# Editing a nanobody against ribosomal protein L6

The surface this nanobody covers on 50S ribosomal protein L6 consists mainly of one face of a helix, bordered by strands and loops. Every structure and effect on binding described here comes from computation, not experiment.

Target sequence: MVIGVTEGFTKKLQLVGVGYRAAVKGNVINLSLGFSHPVDHQLPAGITAECPTQTEIVLKGADKQVIGQVAADLRAYRRPEPYKGKGVRYADEVVRTKEAKKK

Starting nanobody: QVQLVETGGGLVQPGGSLRLSCAASGFTLGYGMIGWARQVPGKGLEWVSRIFYTGTTHYQDSVKGRFTISRDNAKSTVYLQMNSLKPEDTAVYYCAKLEFEDDREYYLWGQGTQVTVSS

Modelled complex:
């Protein structure tokens, strides 16, 4: 037993906006993103999710491409606004795209 | 070679119907949102409808109730049924699929199909 051994990959998303929240129930992510109804996003096999807070989603799994695709789909439900950043965004890509903000 | 191929565009009178098809060539649909965007003359590109692998659909308000998106995973094809067409629906319709590779997302675009609604 080795706590912290990661055989898989993780991807983190953040929800920005008043009333935007996420929760995980089994293999379904329930998203409240200001639409008339919540979005229920069923995770593919081999992918798990947790919400450390109501505005954070952590995806885990062994297949980096599938995790990335799931993260991209979640972000696509409500892409971040240009000015206030309201929406669903990648947490770690914000740090890595510092130059992209200037362009 | 990997591409999306649109078919089904054409000239139709107001009130008419068309069915667009978007077939994946060289790959199968998997995860990833896929949908239709349109380029209206003199305006920018706008999303019309999207479908996620879970079956969840989204529509632009102006087409809601008139257009229906669907996908057939076995045929790797997405359809857009367009009913009650109006002159303002005239545009080039592009099929687009959200992809994620090497920590970057991008869209795979088709070549587009012209839809013209005119008497």
């Amino acid at each position: 037993m080795v706590i912290g051994v990661t055989e898989g990959f993780t991807k983190k998303l953040q929800l920005v906006g008043v009333g935007y929240r996420a929760a995980v129930k089994g293999n379904v992510i329930n998203l409240s993103l200001g639409f008339s109804h919540p979005v229920d996003h069923q995770l593919p096999a081999g992918i798990t999710a947790e919400c450390p807070t109501q505005t954070e989603i952590v995806l885990k799994g062994a297949d980096k491409q599938v995790i990335g695709q799931v993260a991209a789909d979640l972000r696509a439900y409500r892409r971040p606004e240009p000015y206030k950043g309201k929406g669903v965004r990648y947490a770690d890509e914000v740090v890595r795209t510092k130059e992209a903000k200037k362009k | 070679q990997v591409q999306l191929v649109e078919t089904g565009g054409g000239l139709v009178q107001p009130g008419g119907s068309l069915r667009l098809s978007c077939a994946a060539s060289g790959f199968t649909l998997g995860y990833g949102m896929i949908g239709w965007a349109r380029q209206v003359p003199g305006k920018g590109l706008e999303w019309v409808s999207r479908i996620f692998y879970t079956g969840t659909t989204h529509y632009q308000d102006s087409v809601k109730g008139r257009f229906t998106i669907s996908r057939d995973n076995a045929k790797s094809t997405v359809y857009l049924q367009m009913n009650s067409l109006k002159p303002e629906d005239t545009a080039v319709y592009y099929c687009a699929k959200l992809e994620f590779e090497d920590d970057r997302e991008y869209y795979l675009w088709g070549q587009g199909t012209q839809v013209t609604v005119s008497s």

Numbering runs sequentially along each chain. Each variant is built on the template, the best design so far, and compared with it.

## T54D and E105D

If we introduce T54D and E105D, should we expect better binding? No, expect a decline. In CDR2, Asp54 trades packing on target His41 for contact with Gln42, including a backbone hydrogen bond. In CDR3, the shorter Asp105 keeps the salt bridge to target Arg75. Binder Phe52 also leaves target Ala76, so lost packing may be the cost.

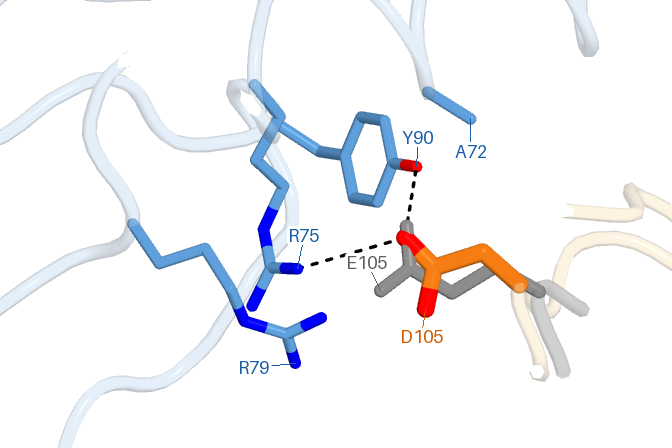
E105D, with the old side chain gray, the new one orange, and target Arg75, Arg79 and Tyr90 blue. Here and below, any dashes link polar atoms that lie close in one sampled model; a bond that most other predictions lack is treated as absent in the text.

## H58L and D103G

Do H58L and D103G raise predicted binding? They do, and both enter the template. Like histidine, Leu58 in CDR2 rests against target Phe35 and Tyr77, but a nonpolar side chain may suit those rings better. Gly103 gives up a CDR3 salt bridge to target Lys64, which appears dispensable.

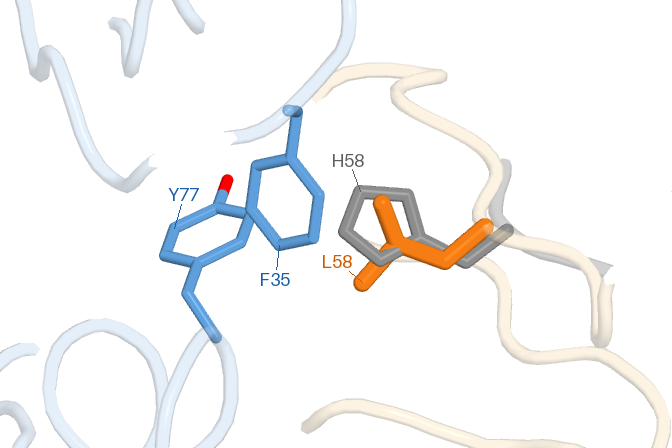
H58L beside target Phe35 and Tyr77.

## G32Q and E99M

Is the G32Q, E99M variant an improvement or a regression? A predicted regression. In CDR1, Gly32's backbone hydrogen bond to target Asp73 gives way to glutamine packing on Gln69. Met99 loses a marginal contact with target Gln69, and binder Leu98 and Phe100 lose their backbone bonds to it. Bulk at position 32 may displace both loops.

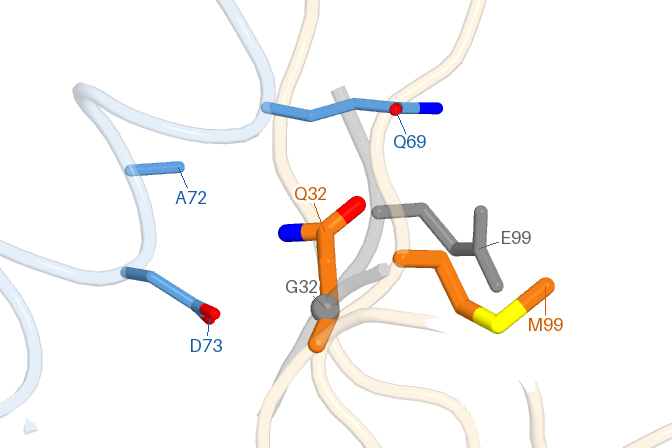
G32Q and E99M near target Gln69, Ala72 and Asp73.

## Y31H and E105Q

How do Y31H and E105Q affect binding? Very unfavourably: modelled binding suffers greatly. Tyr31 in CDR1 covers target Pro44, Val66 and Gln69, whereas the smaller histidine reaches only Pro44. Neutral Gln105 still hydrogen-bonds to target Tyr90 but cannot form the Arg75 salt bridge. Either loss could matter.

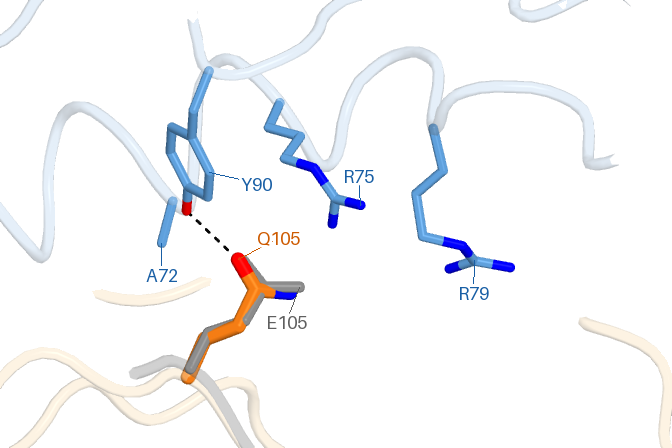
E105Q beside target Arg75, Arg79 and Tyr90.

## T54A and Y107L

Does the T54A, Y107L variant lose or gain affinity? It is predicted to lose affinity. Thr54 lies against target His41 and Gln42, while alanine only grazes Gln42, and binder Tyr53 loses its hold on His41 too. Leu107 in CDR3 forfeits just a faint contact with target Arg79, making CDR2 the likelier cause.

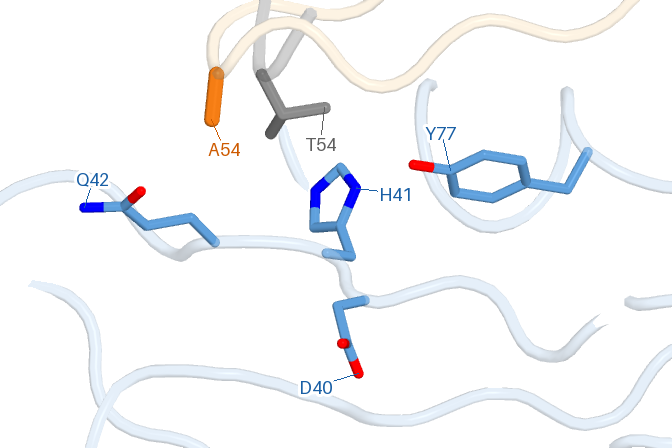
T54A beside target Asp40, His41 and Gln42.

## Y53S and Y107V

Should we expect Y53S and Y107V to improve the binder? No, expect a steep decline. Tyr53 packs against target His41 and Pro44 and hydrogen-bonds to His41 and the Gln42 backbone. Serine keeps a hydroxyl but seems too short to reach any of them. Val107 loses the light touch on target Arg79.

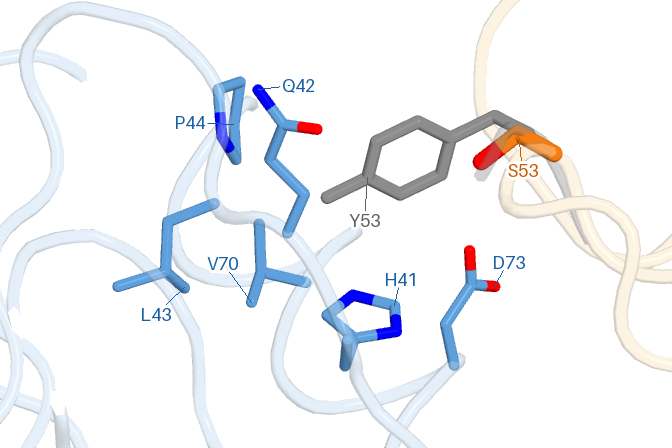
Y53S near target His41, Gln42 and Pro44.

## L58I and L98M

Do L58I and L98M raise computed binding? They don't; they lower it. Ile58 keeps leucine's partners. The longer Met98 extends from target Ala72 to Asp73 and Ala76, but the backbone bonds from positions 98 and 100 to target Gln69 disappear, as does binder Glu105's bond to target Tyr90. Extra packing apparently fails to compensate.

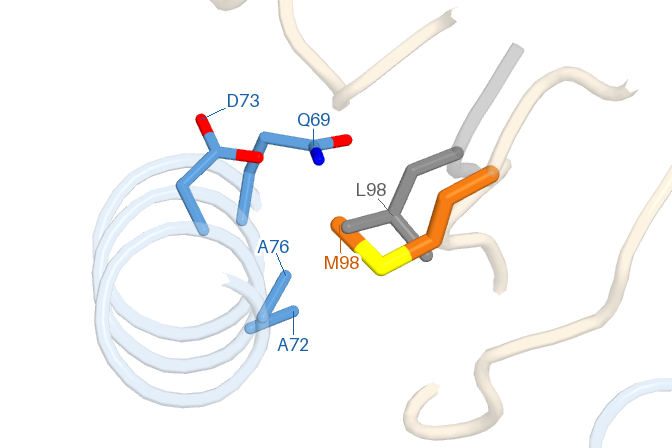
L98M against target Gln69, Ala72, Asp73 and Ala76.

## F52W and E99Y

Is the F52W, E99Y variant a step forward or back? A predicted step forward, and both edits join the template. In CDR2, Trp52 retains the packing on target Asp73, Ala76 and Tyr77 and adds a hydrogen bond to the Asp73 backbone, which phenylalanine's ring cannot donate. Tyr99, like glutamate, only brushes target Gln69.

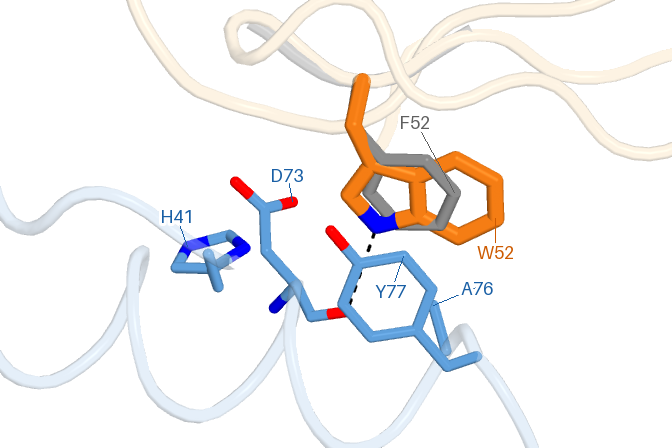
F52W against target Asp73, Ala76 and Tyr77.

## G32A and W52F

What is the effect of G32A and W52F? Strongly unfavourable: predicted binding drops sharply. Both positions lose their hydrogen bonds to target Asp73, and binder Phe100 loses its backbone bond to target Gln69. Even a methyl group may be too much where Gly32 approaches the helix.

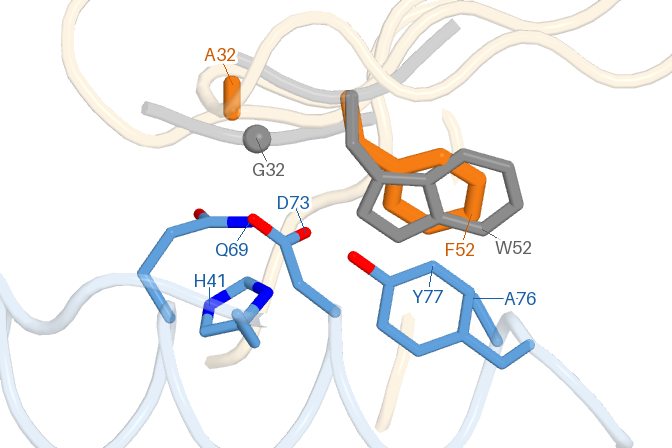
W52F and G32A near target Gln69, Asp73 and Tyr77.

## Y53T and F100H

Is affinity lost or gained with Y53T and F100H? It is lost, in the model. Thr53 keeps none of tyrosine's contacts around target His41. His100 gains a hydrogen bond to the target Gly68 backbone but drops phenylalanine's packing on target Lys11 and Tyr90. Both sites may prefer larger aromatic side chains.

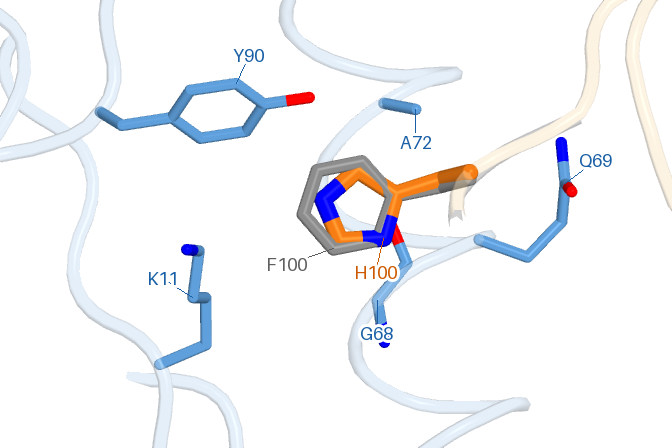
F100H near target Lys11, Gly68 and Tyr90.

## W52Y and F100Y

With W52Y and F100Y, should we expect improvement? No, expect a large decline. Tyr52 hydrogen-bonds to the target backbone at Asp73 and Tyr77 but no longer covers Ala76. Tyr100 adds a backbone bond to target Gln65 while leaving Lys11, Ala72 and Tyr90. The new bonds seem not to repay the lost packing.

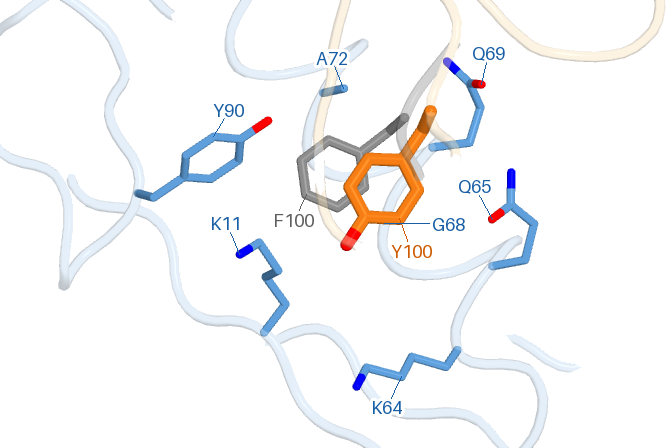
F100Y near target Lys11, Gln65, Gln69 and Tyr90.

## W52F and Y99F

Do W52F and Y99F strengthen predicted binding? No, they weaken it. Phe52 preserves the packing but lacks the bond to the target Asp73 backbone, while position 99 stays marginal. That bond is a plausible cause, although binder Glu105 also loses a salt bridge to target Arg79.

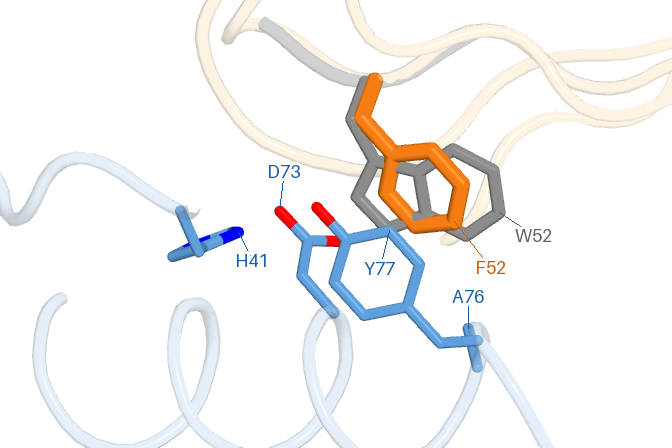
W52F beside target Asp73, Ala76 and Tyr77.

## Y31L and F100Y

Is the Y31L, F100Y variant an improvement or a regression? A predicted improvement, and it becomes the template. Leu31 stays on target Pro44 and exchanges Val66 for Gln69. Tyr100 keeps phenylalanine's packing and adds hydrogen bonds to target Lys11 and Gln65. F100Y fares badly alongside W52Y, so its fit may depend on the accompanying edit.

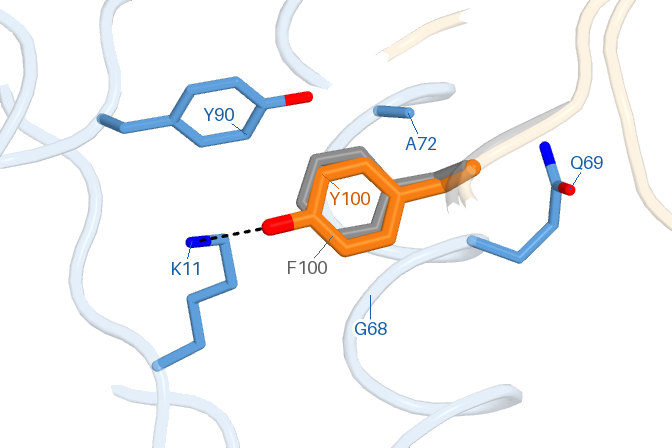
F100Y among target Lys11, Gly68, Gln69, Ala72 and Tyr90.

## E105S and Y107P

How does binding respond to E105S and Y107P? Unfavourably: it is expected to suffer. Short, neutral Ser105 loses the salt bridge to target Arg75 and the hydrogen bond to Tyr90. Pro107 removes only a glancing contact with target Arg79, though it could also constrain the loop.

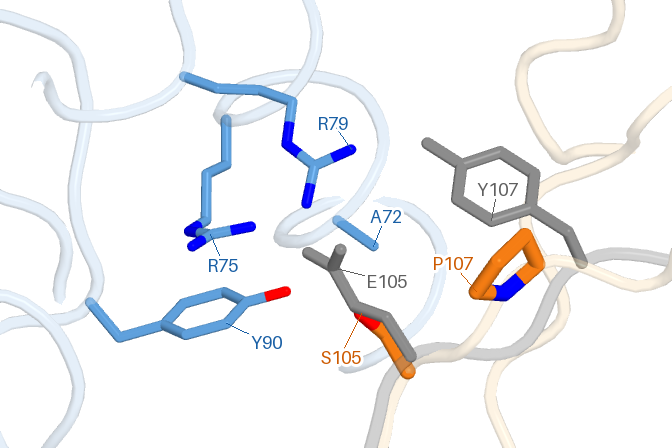
E105S and Y107P near target Arg75, Arg79 and Tyr90.

## Y53V and E101D

Does the Y53V, E101D variant lose or gain affinity? It loses predicted affinity. Valine, with neither ring nor hydroxyl, abandons target His41 and Gln42. Position 101 in CDR3 merely skims target Gln65 with either acid, which points to the missing tyrosine.

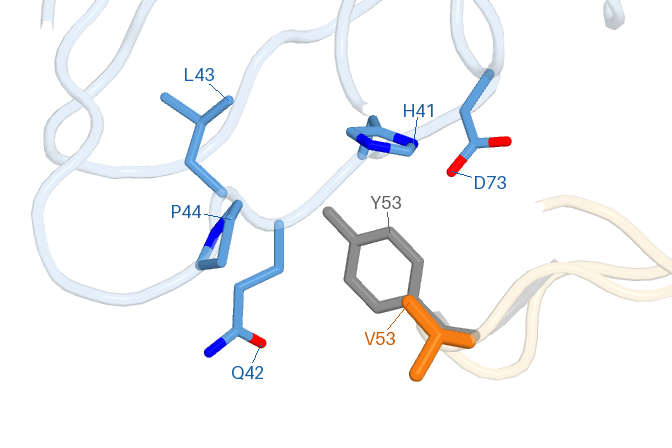
Y53V near target His41, Gln42 and Pro44.

## W52Y and Y99M

If we make W52Y and Y99M, should binding improve? No, expect it to fall. Tyr52 again bonds to the target backbone but uncovers Ala76, and binder Thr56 again leaves target Tyr77. Met99 remains peripheral, so poorer packing around position 52 is the likelier explanation.

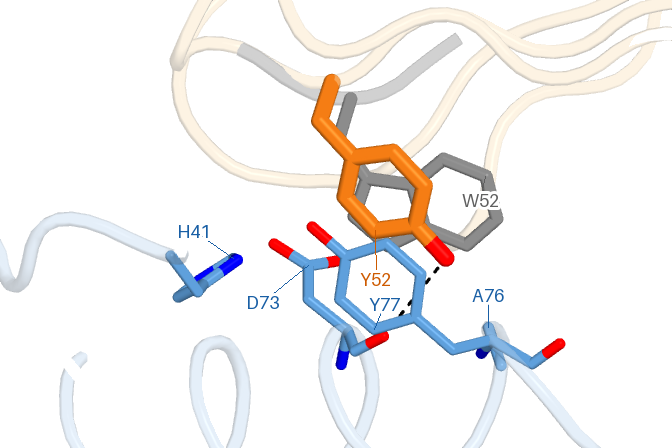
W52Y beside target Asp73, Ala76 and Tyr77.

## W52F and T54D

Do W52F and T54D raise modelled binding? They don't; they reduce it. Phe52 picks up target His41 but gives up the Asp73 backbone bond. Asp54 bonds to the target Gln42 backbone and leaves His41, to which binder Tyr53 also loses its hydrogen bond. These losses appear to outweigh the gains.

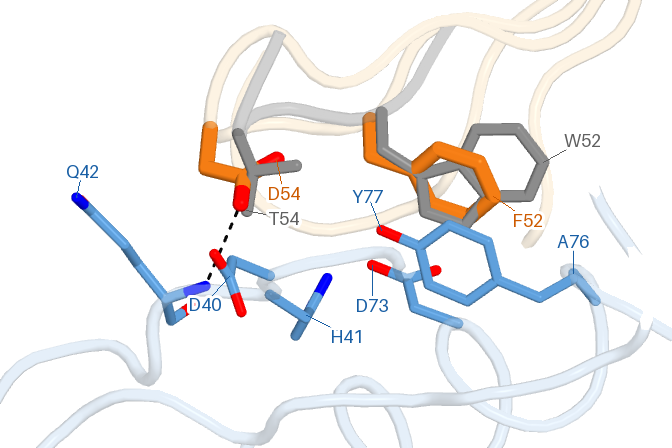
W52F and T54D near target His41, Gln42 and Asp73.

## The design with Y31L, F52W, H58L, E99Y, F100Y and D103G

The best design carries these six edits and is predicted to bind far better than the start, with a confidently modelled interface. The edits arrive in pairs, so their individual contributions remain uncertain.

Final nanobody: QVQLVETGGGLVQPGGSLRLSCAASGFTLGLGMIGWARQVPGKGLEWVSRIWYTGTTLYQDSVKGRFTISRDNAKSTVYLQMNSLKPEDTAVYYCAKLYYEDGREYYLWGQGTQVTVSS

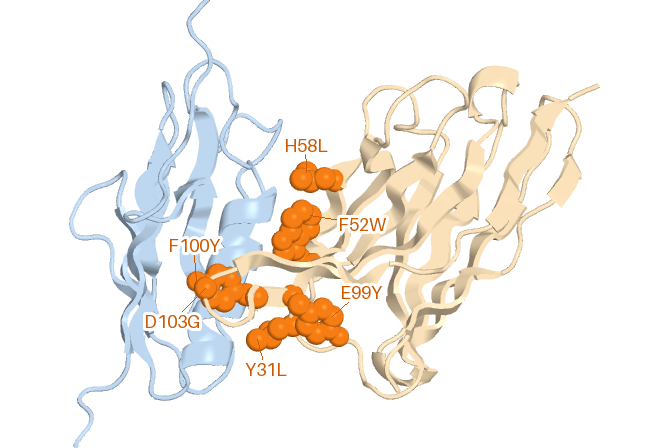
The final complex, with the target pale blue, the binder pale orange and side chains that differ from the start as orange spheres.

## What this target wants from a binder

Along the target helix, the predictions favour a close backbone approach, with binder Gly32 and Met33 bonding to target Asp73, and binder Leu98 and Tyr100 to target Gln69. They also favour aromatics that both pack and hydrogen-bond: tryptophan at 52, tyrosine at 53 and, in the company of Leu31 and Trp52, tyrosine at 100. Around these, they prefer Thr54 against target His41, Leu58 against target Phe35, and Glu105 paired with target Arg75.

The predictions argue against enlarging Gly32, shrinking Trp52 or Tyr53, and shortening or neutralising Glu105. Above all, they discourage adding a contact at the expense of those already holding the helix and its neighbouring strand.